Target, the Activator of HSP90 ATPase from Steroidobacteraceae: MSTKPEPSAVATNAVRIVRDFDTNCATVWRAWTDPKIVSQWFGSDPAGSVLKATLDVQPGGIYSITFRDSSGQEHTASGQYRAVRHPRELSFTWTWKSEPDHQTLVTVLLEDREGGTRMTFEHSQLWAGSSHGYAEGWRSTFDKMARALAGLEMPHLEP

Starting minibinder, 65 residues: MKTLRLSETFSVEYSFEDGKYVIYLPRKDGIDEIMLIFTAKNEEDFKAKALAKAKQIEILYNKLQ

The site centres on the target strand N13 to D20, which pairs with binder strand 4 through backbone hydrogen bonds. The target loop S8 to T12 and a target helix carrying A135, E136, R139 and D143 flank it, and binder helix 1 reaches both. Nothing here is measured: all structures and outcomes are computed. Swaps are always in the binder, and target residues are marked as such.

## Design 1: D32S/E33S/Q56E

D32 forms a salt bridge with target R19, E33 pairs with the backbone of target V18, and Q56 grazes the target loop. The predicted outcome is essentially no change in affinity, so the start remains the running best. S32 loses the bridge, while E56 stays peripheral. S33 keeps its backbone bond, which probably explains the tolerance there.

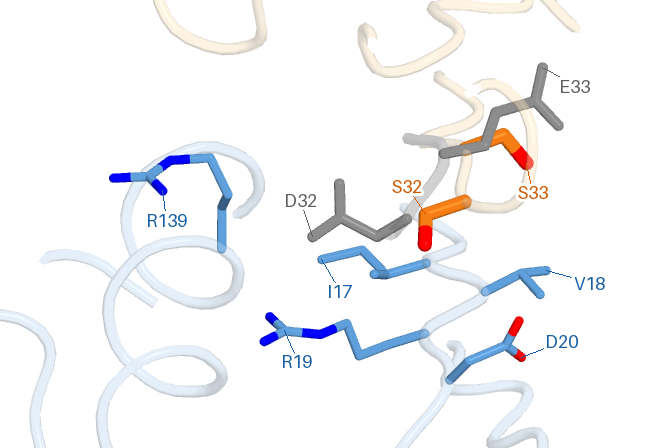
D32S/E33S near target V18 and R19, with old side chains gray, new ones orange and target residues blue. The close-ups each come from a single predicted structure, whose polar contacts are dashed; the text follows the consensus of the predictions, so the two can differ.

## Design 2: I34Y/M35D/K63R

On strand 4, I34 rests against target I17 and R139, and M35 against target R16 and V18. On the helix, K63 bridges to target E136. For predicted binding, the swaps are strongly detrimental. Y34 and R63 keep their partners and D35 trades target V18 for a bridge to target R16, but binder I31 loses its contacts. The bulk of Y34 may be responsible, though it is not tested alone.

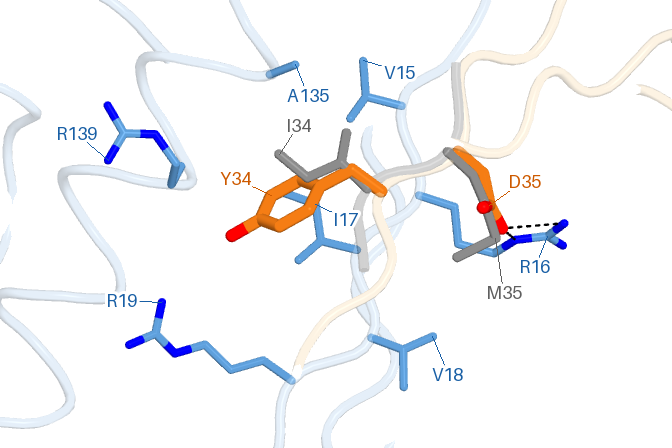
I34Y/M35D beside target R16, I17, V18 and R139.

## Design 3: M35Y/I37K/T39R

M35 covers target R16 and V18, I37 lies against target A14 and R16, and T39 hydrogen-bonds to target N13. With these swaps, modelled binding appears greatly diminished. K37 bridges to target E122 but brings positive charge near target R16, R39 loses the hydrogen bonds, and Y35 leaves target V18. Repulsion and a loosened strand end plausibly outweigh the new bridge.

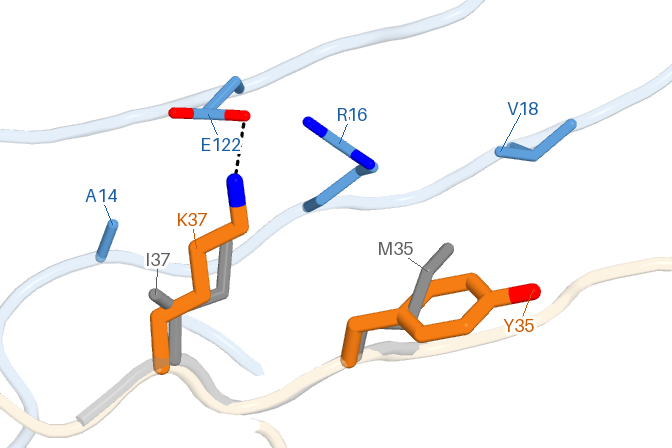
M35Y/I37K with target A14, R16, V18 and E122.

## Design 4: R27Q/E33Y/L64Q

Loop residue R27 bridges to target D143, E33 pairs with target V18, and L64 leans on target R139. Against the target, this variant shows a computed loss in affinity. Y33 keeps the backbone bond, but Q27 and Q64 only brush target R139, and binder I31 disengages. Weaker contact with the target helix may account for the loss.

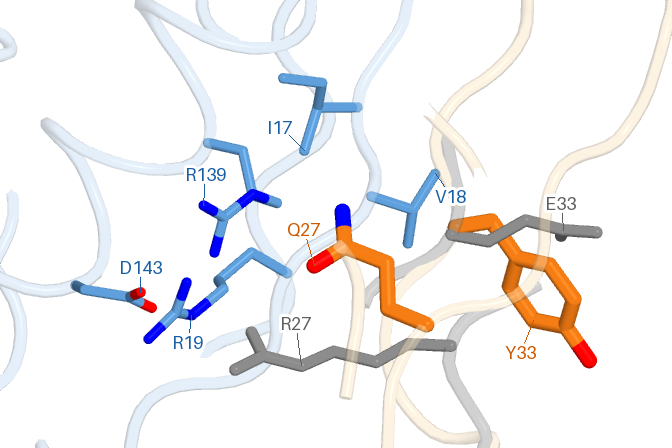
R27Q/E33Y near target V18, R19, R139 and D143.

## Design 5: E17D/R27E/I34Q

Binder E17, on strand 2, bridges to target R16, R27 bridges to target D143, and I34 contacts target I17 and R139. This binder is expected to bind far less avidly than the running best. It cannot be placed reliably on the target, so its contacts are unknown. A polar side chain in the hydrophobic seat at 34 is one suspect.

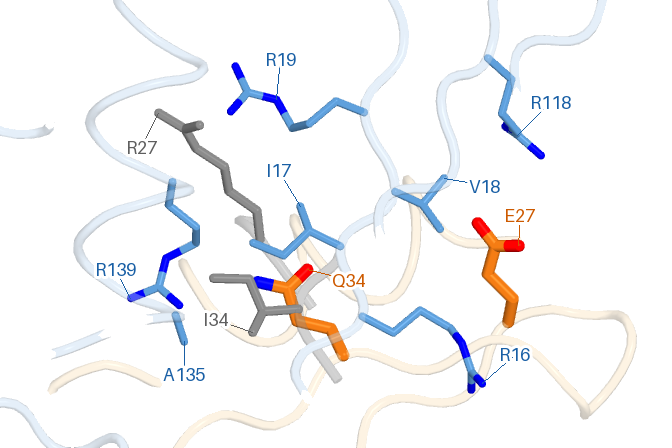
R27E/I34Q with target I17, R19 and R139.

## Design 6: M35Y/I37Y/A52W

M35 and I37 flank target R16, while helix residue A52 skims target A9. The swaps make for a worse predicted binder. Both tyrosines meet target R16, and Y37 hydrogen-bonds to it, but W52 finds no lasting partner and binder T39 loses its backbone bond to target N13. The larger ring at 37 may disturb that end of the strand.

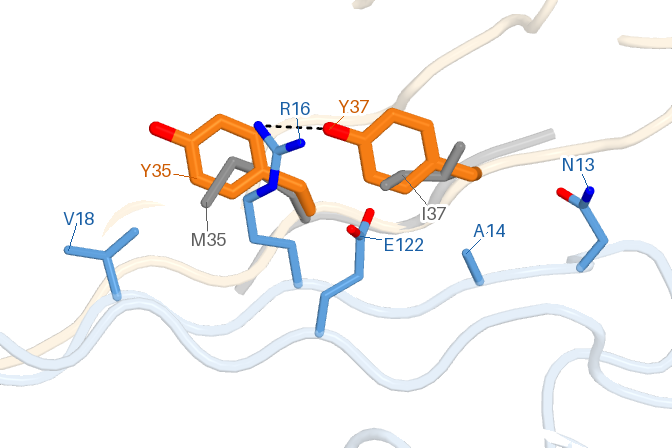
M35Y/I37Y around target N13, A14, R16 and V18.

## Design 7: M35G/L36M/Q56F

M35 lies over target R16 and V18, L36 lightly contacts target A14, V15 and A135, and Q56 grazes the target loop. The predicted outcome is a loss of affinity. M36 reaches target T12, F56 makes no stable contact, and G35 retains only its backbone bond. Glycine removes packing and generally destabilizes strands, making it a plausible cause.

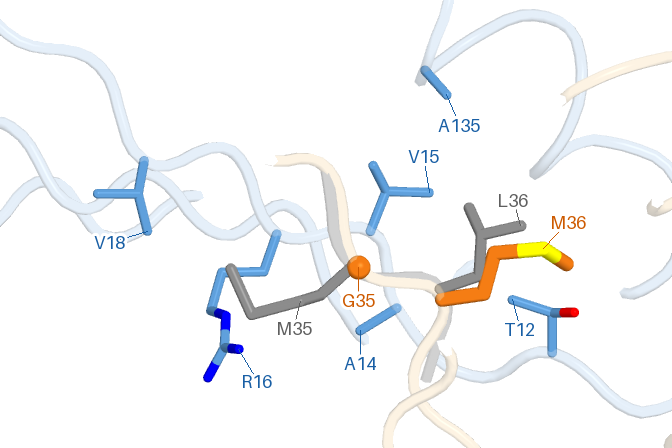
M35G/L36M beside target T12, R16 and V18.

## Design 8: L36Q/Q56I/L64F

L36 sits loosely by target A14, V15 and A135, Q56 is near the target loop, and L64 contacts target R139. For modelled binding, the combination is highly detrimental. F64 adds contacts with target A135 and E136, but I56 has no steady partner, and binder I31 and T39 each lose a backbone bond. Polar Q36 may sit poorly among nonpolar neighbours and unsettle the strand.

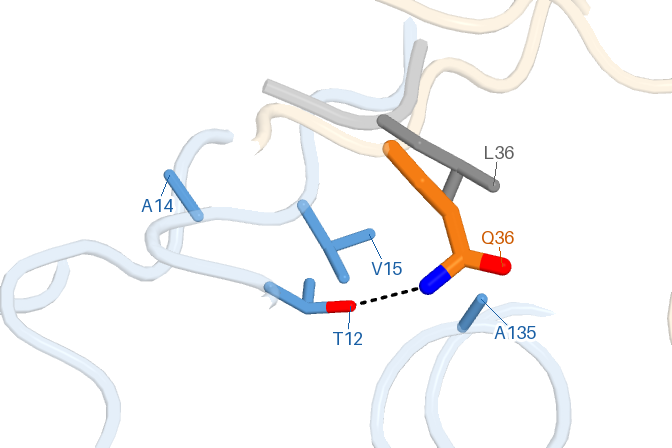
L36Q among target T12, A14, V15 and A135.

## Design 9: R27E/M35D/K53M

R27 bridges to target D143 but lies near the like-charged target R19 and R139. M35 covers target R16 and V18, and K53 meets target V10 and A11. With these swaps, predicted binding appears enhanced, and this becomes the running best. D35 bridges to target R16, M53 keeps the loop contacts, and E27 has no fixed partner. A more negative binder may suit this arginine-rich site, although R27E and M35D each also appear in a losing design that changes I34.

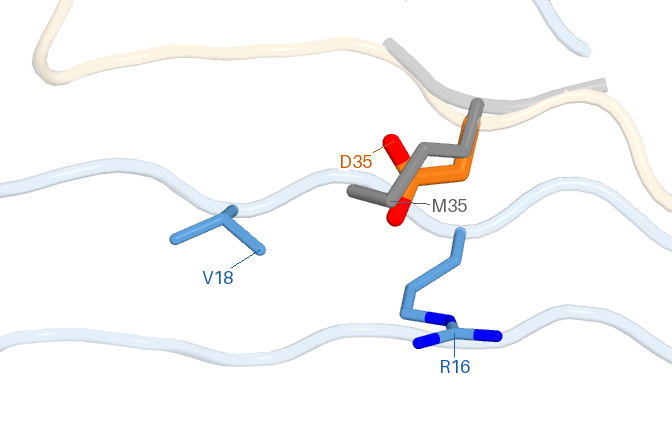
M35D with target R16 and V18.

## Design 10: D32S/I37V/L64V

D32 now touches target R19 and bonds to the backbone of target D20. I37 contacts target A14 and R16, and L64 meets target R139. This variant shows a computed loss in affinity. S32 bonds to the backbone of target V18 and V64 keeps its partner, but V37 no longer reaches target R16. Since D32S is tolerated in design 1, the shortened hydrophobic side chains are likelier causes.

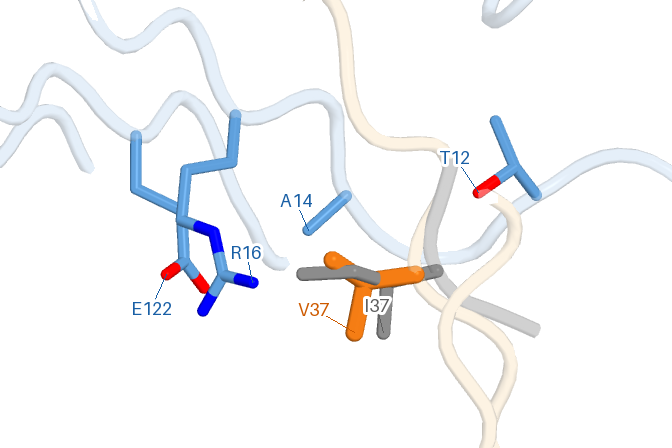
I37V near target A14, R16 and E122.

## Design 11: I31N/D32Q/D35Y

I31 rests on target D20, D32 touches target R19 and D20, and D35 bridges to target R16. The new binder is expected to bind about as avidly as the running best, which stays unchanged. Q32 contacts target I17 and R139 and hydrogen-bonds to target R19. That may offset a looser N31 and the bridge lost by Y35, which still lies against target R16.

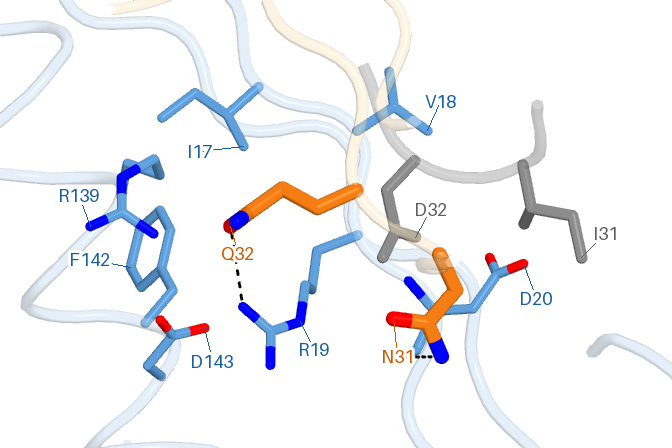
I31N/D32Q beside target I17, R19, D20 and R139.

## Design 12: D32S/L36F/I57H

D32 touches target R19 and D20, L36 meets target V10 and T12, and helix residue I57 also meets target V10. The swaps make for a much worse predicted binder. S32 still touches target R19, F36 shifts to target T12, V15 and A135, and binder positions 36, 53 and 57 all lose target V10. A bulky ring and a more polar histidine probably disrupt this hydrophobic cluster.

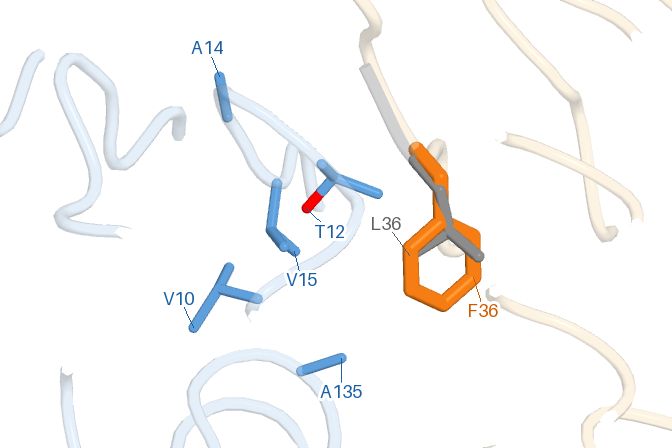
L36F among target V10, T12, V15 and A135.

## Design 13: I34Q/T39H/K63D

I34 and K63 both contact target R139, and T39 bonds to target N13. The predicted outcome is a large loss of affinity. No dependable bound arrangement emerges, as with the earlier I34Q design. Lost hydrophobic packing is a reasonable guess, and D63 could also repel target E136.

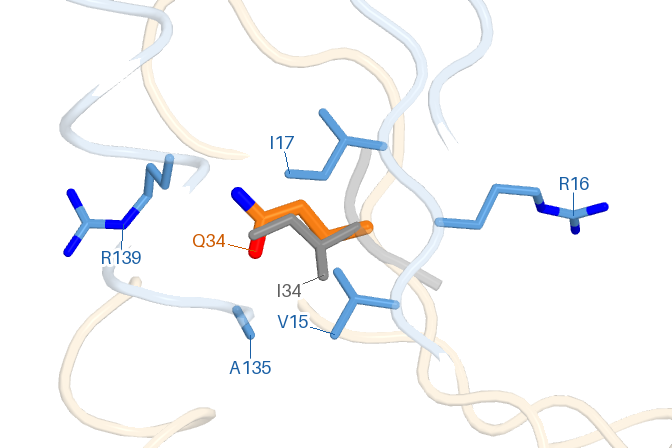
I34Q with target I17, A135 and R139.

## Design 14: D32E/D35Y/T39N

D32 touches target R19 but sits near the like-charged target D20. D35 bridges to target R16, and T39 bonds to target N13. For predicted binding, the swaps are beneficial, and they join the running best. E32 bridges to target R19 and contacts target I17, Y35 and N39 pack against the same partners as before, and binder I31 regains its backbone bond to target D20. Glutamate's extra reach may help, though its effect is not isolated.

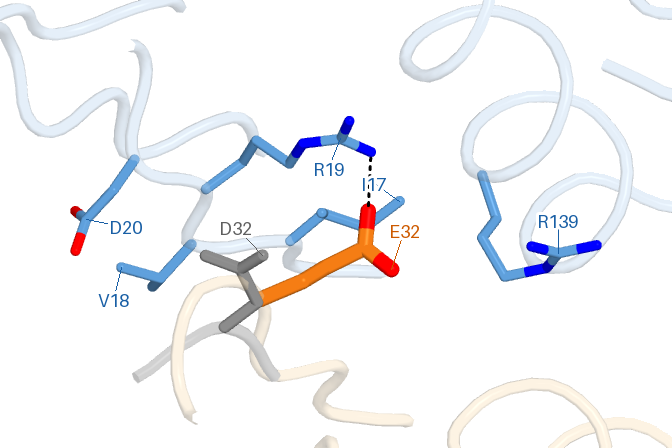
D32E beside target I17, R19 and D20.

## Design 15: Y24H/E27R/M53Q

Neither Y24, on strand 3, nor E27 holds a lasting target contact, while M53 touches target A11. With these swaps, modelled binding appears enhanced, and all three are carried forward. R27 restores the bridge to target D143, and Q53 lies against target V10 and A11, hydrogen-bonding to the latter's backbone. Either could explain the gain. H24 stays off the interface, so contacts say nothing of its role.

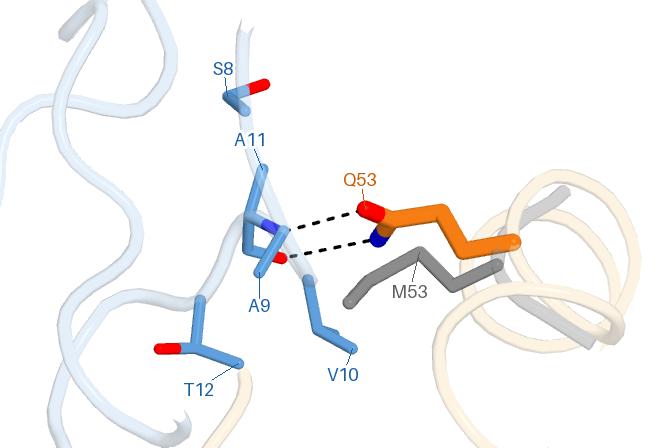
M53Q against the target loop from S8 to T12.

## Design 16: I34T/L60K/K63R

I34 contacts target I17 and R139, L60 covers target A135 and E136, and K63 bridges to target E136. This variant shows a large computed loss in affinity. K60 takes over the bridge, but T34 and R63 make only glancing contacts. Threonine is probably too small and polar to replace isoleucine here.

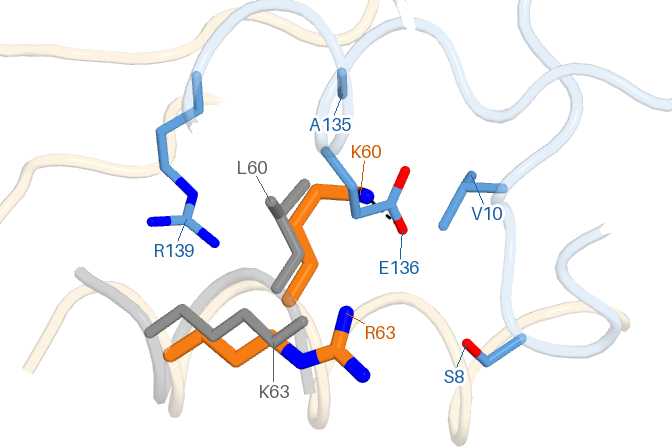
L60K/K63R near target V10, A135, E136 and R139.

## Design 17: R27E/I31Y/F38Q

R27 bridges to target D143, I31 contacts target R19 and D20, and F38 rests on target T12. This binder is expected to bind far less avidly than the running best. Its position on the target is too uncertain to read contacts from. R27E is compatible with a gain in design 9, so suspicion falls on losing the ring at 38 or adding one at 31.

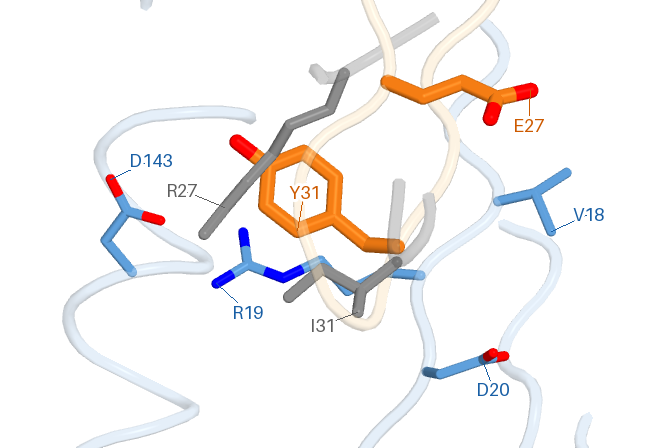
R27E/I31Y with target R19, D20 and D143.

## Design 18: I31T/Q56E/I59A

I31 contacts target R19 and D20, Q56 lies against target S8 and A9, and I59 has no regular target partner. The swaps make for an essentially unchanged predicted binder and are not kept. T31 loses its packing but retains the backbone bond, E56 adds target V10, and A59 stays clear. These side chains seem peripheral enough to tolerate modest changes.

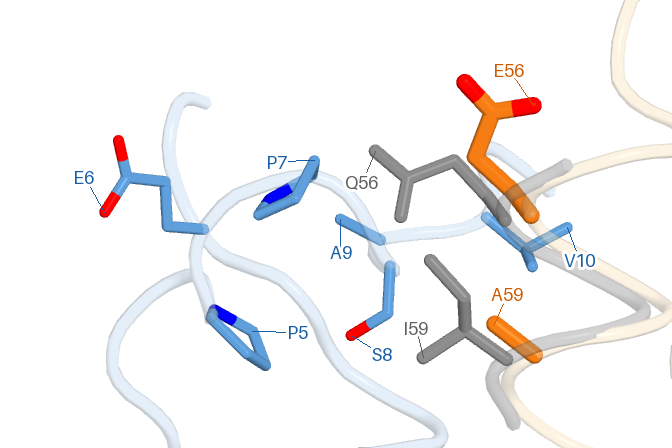
Q56E/I59A near target S8, A9 and V10.

## The resulting binder

The overall best is design 15, which differs from the start by Y24H/D32E/M35Y/T39N/K53Q and is predicted to bind far better.

Final sequence: MKTLRLSETFSVEYSFEDGKYVIHLPRKDGIEEIYLIFNAKNEEDFKAKALAQAKQIEILYNKLQ

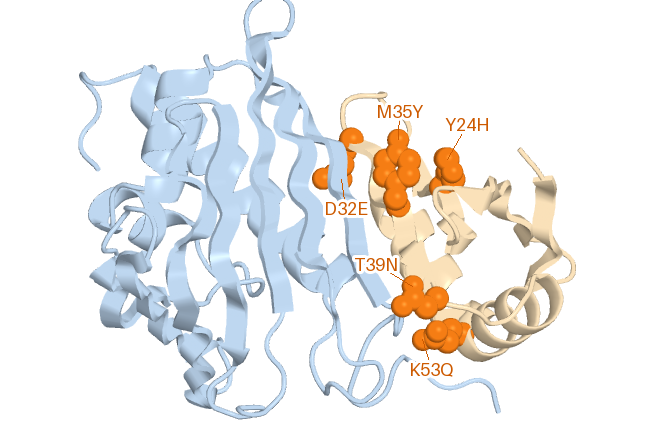
The final complex, with the target pale blue, the binder pale orange and side chains that differ from the start as orange spheres.

## What the target wants

The predictions favor intact backbone pairing with target N13 to D20, supported by hydrophobic binder residues I34, L36 and I37. Every design that changes one of these loses predicted affinity, always heavily when I34 is involved. They also favor keeping F38, I57, L60 and L64 nonpolar and K63 beside target E136, although grouped swaps leave individual contributions uncertain.

Around that core, the favored combination has E32 facing target R19, R27 facing target D143, binder E17 and Y35 meeting target R16, N39 against target N13, and Q53 bonding to the backbone of target A11. Position 35 also accepts methionine or aspartate. The predictions argue against polar residues or large rings at 34 and 36, glycine at 35, and positive charge at 37.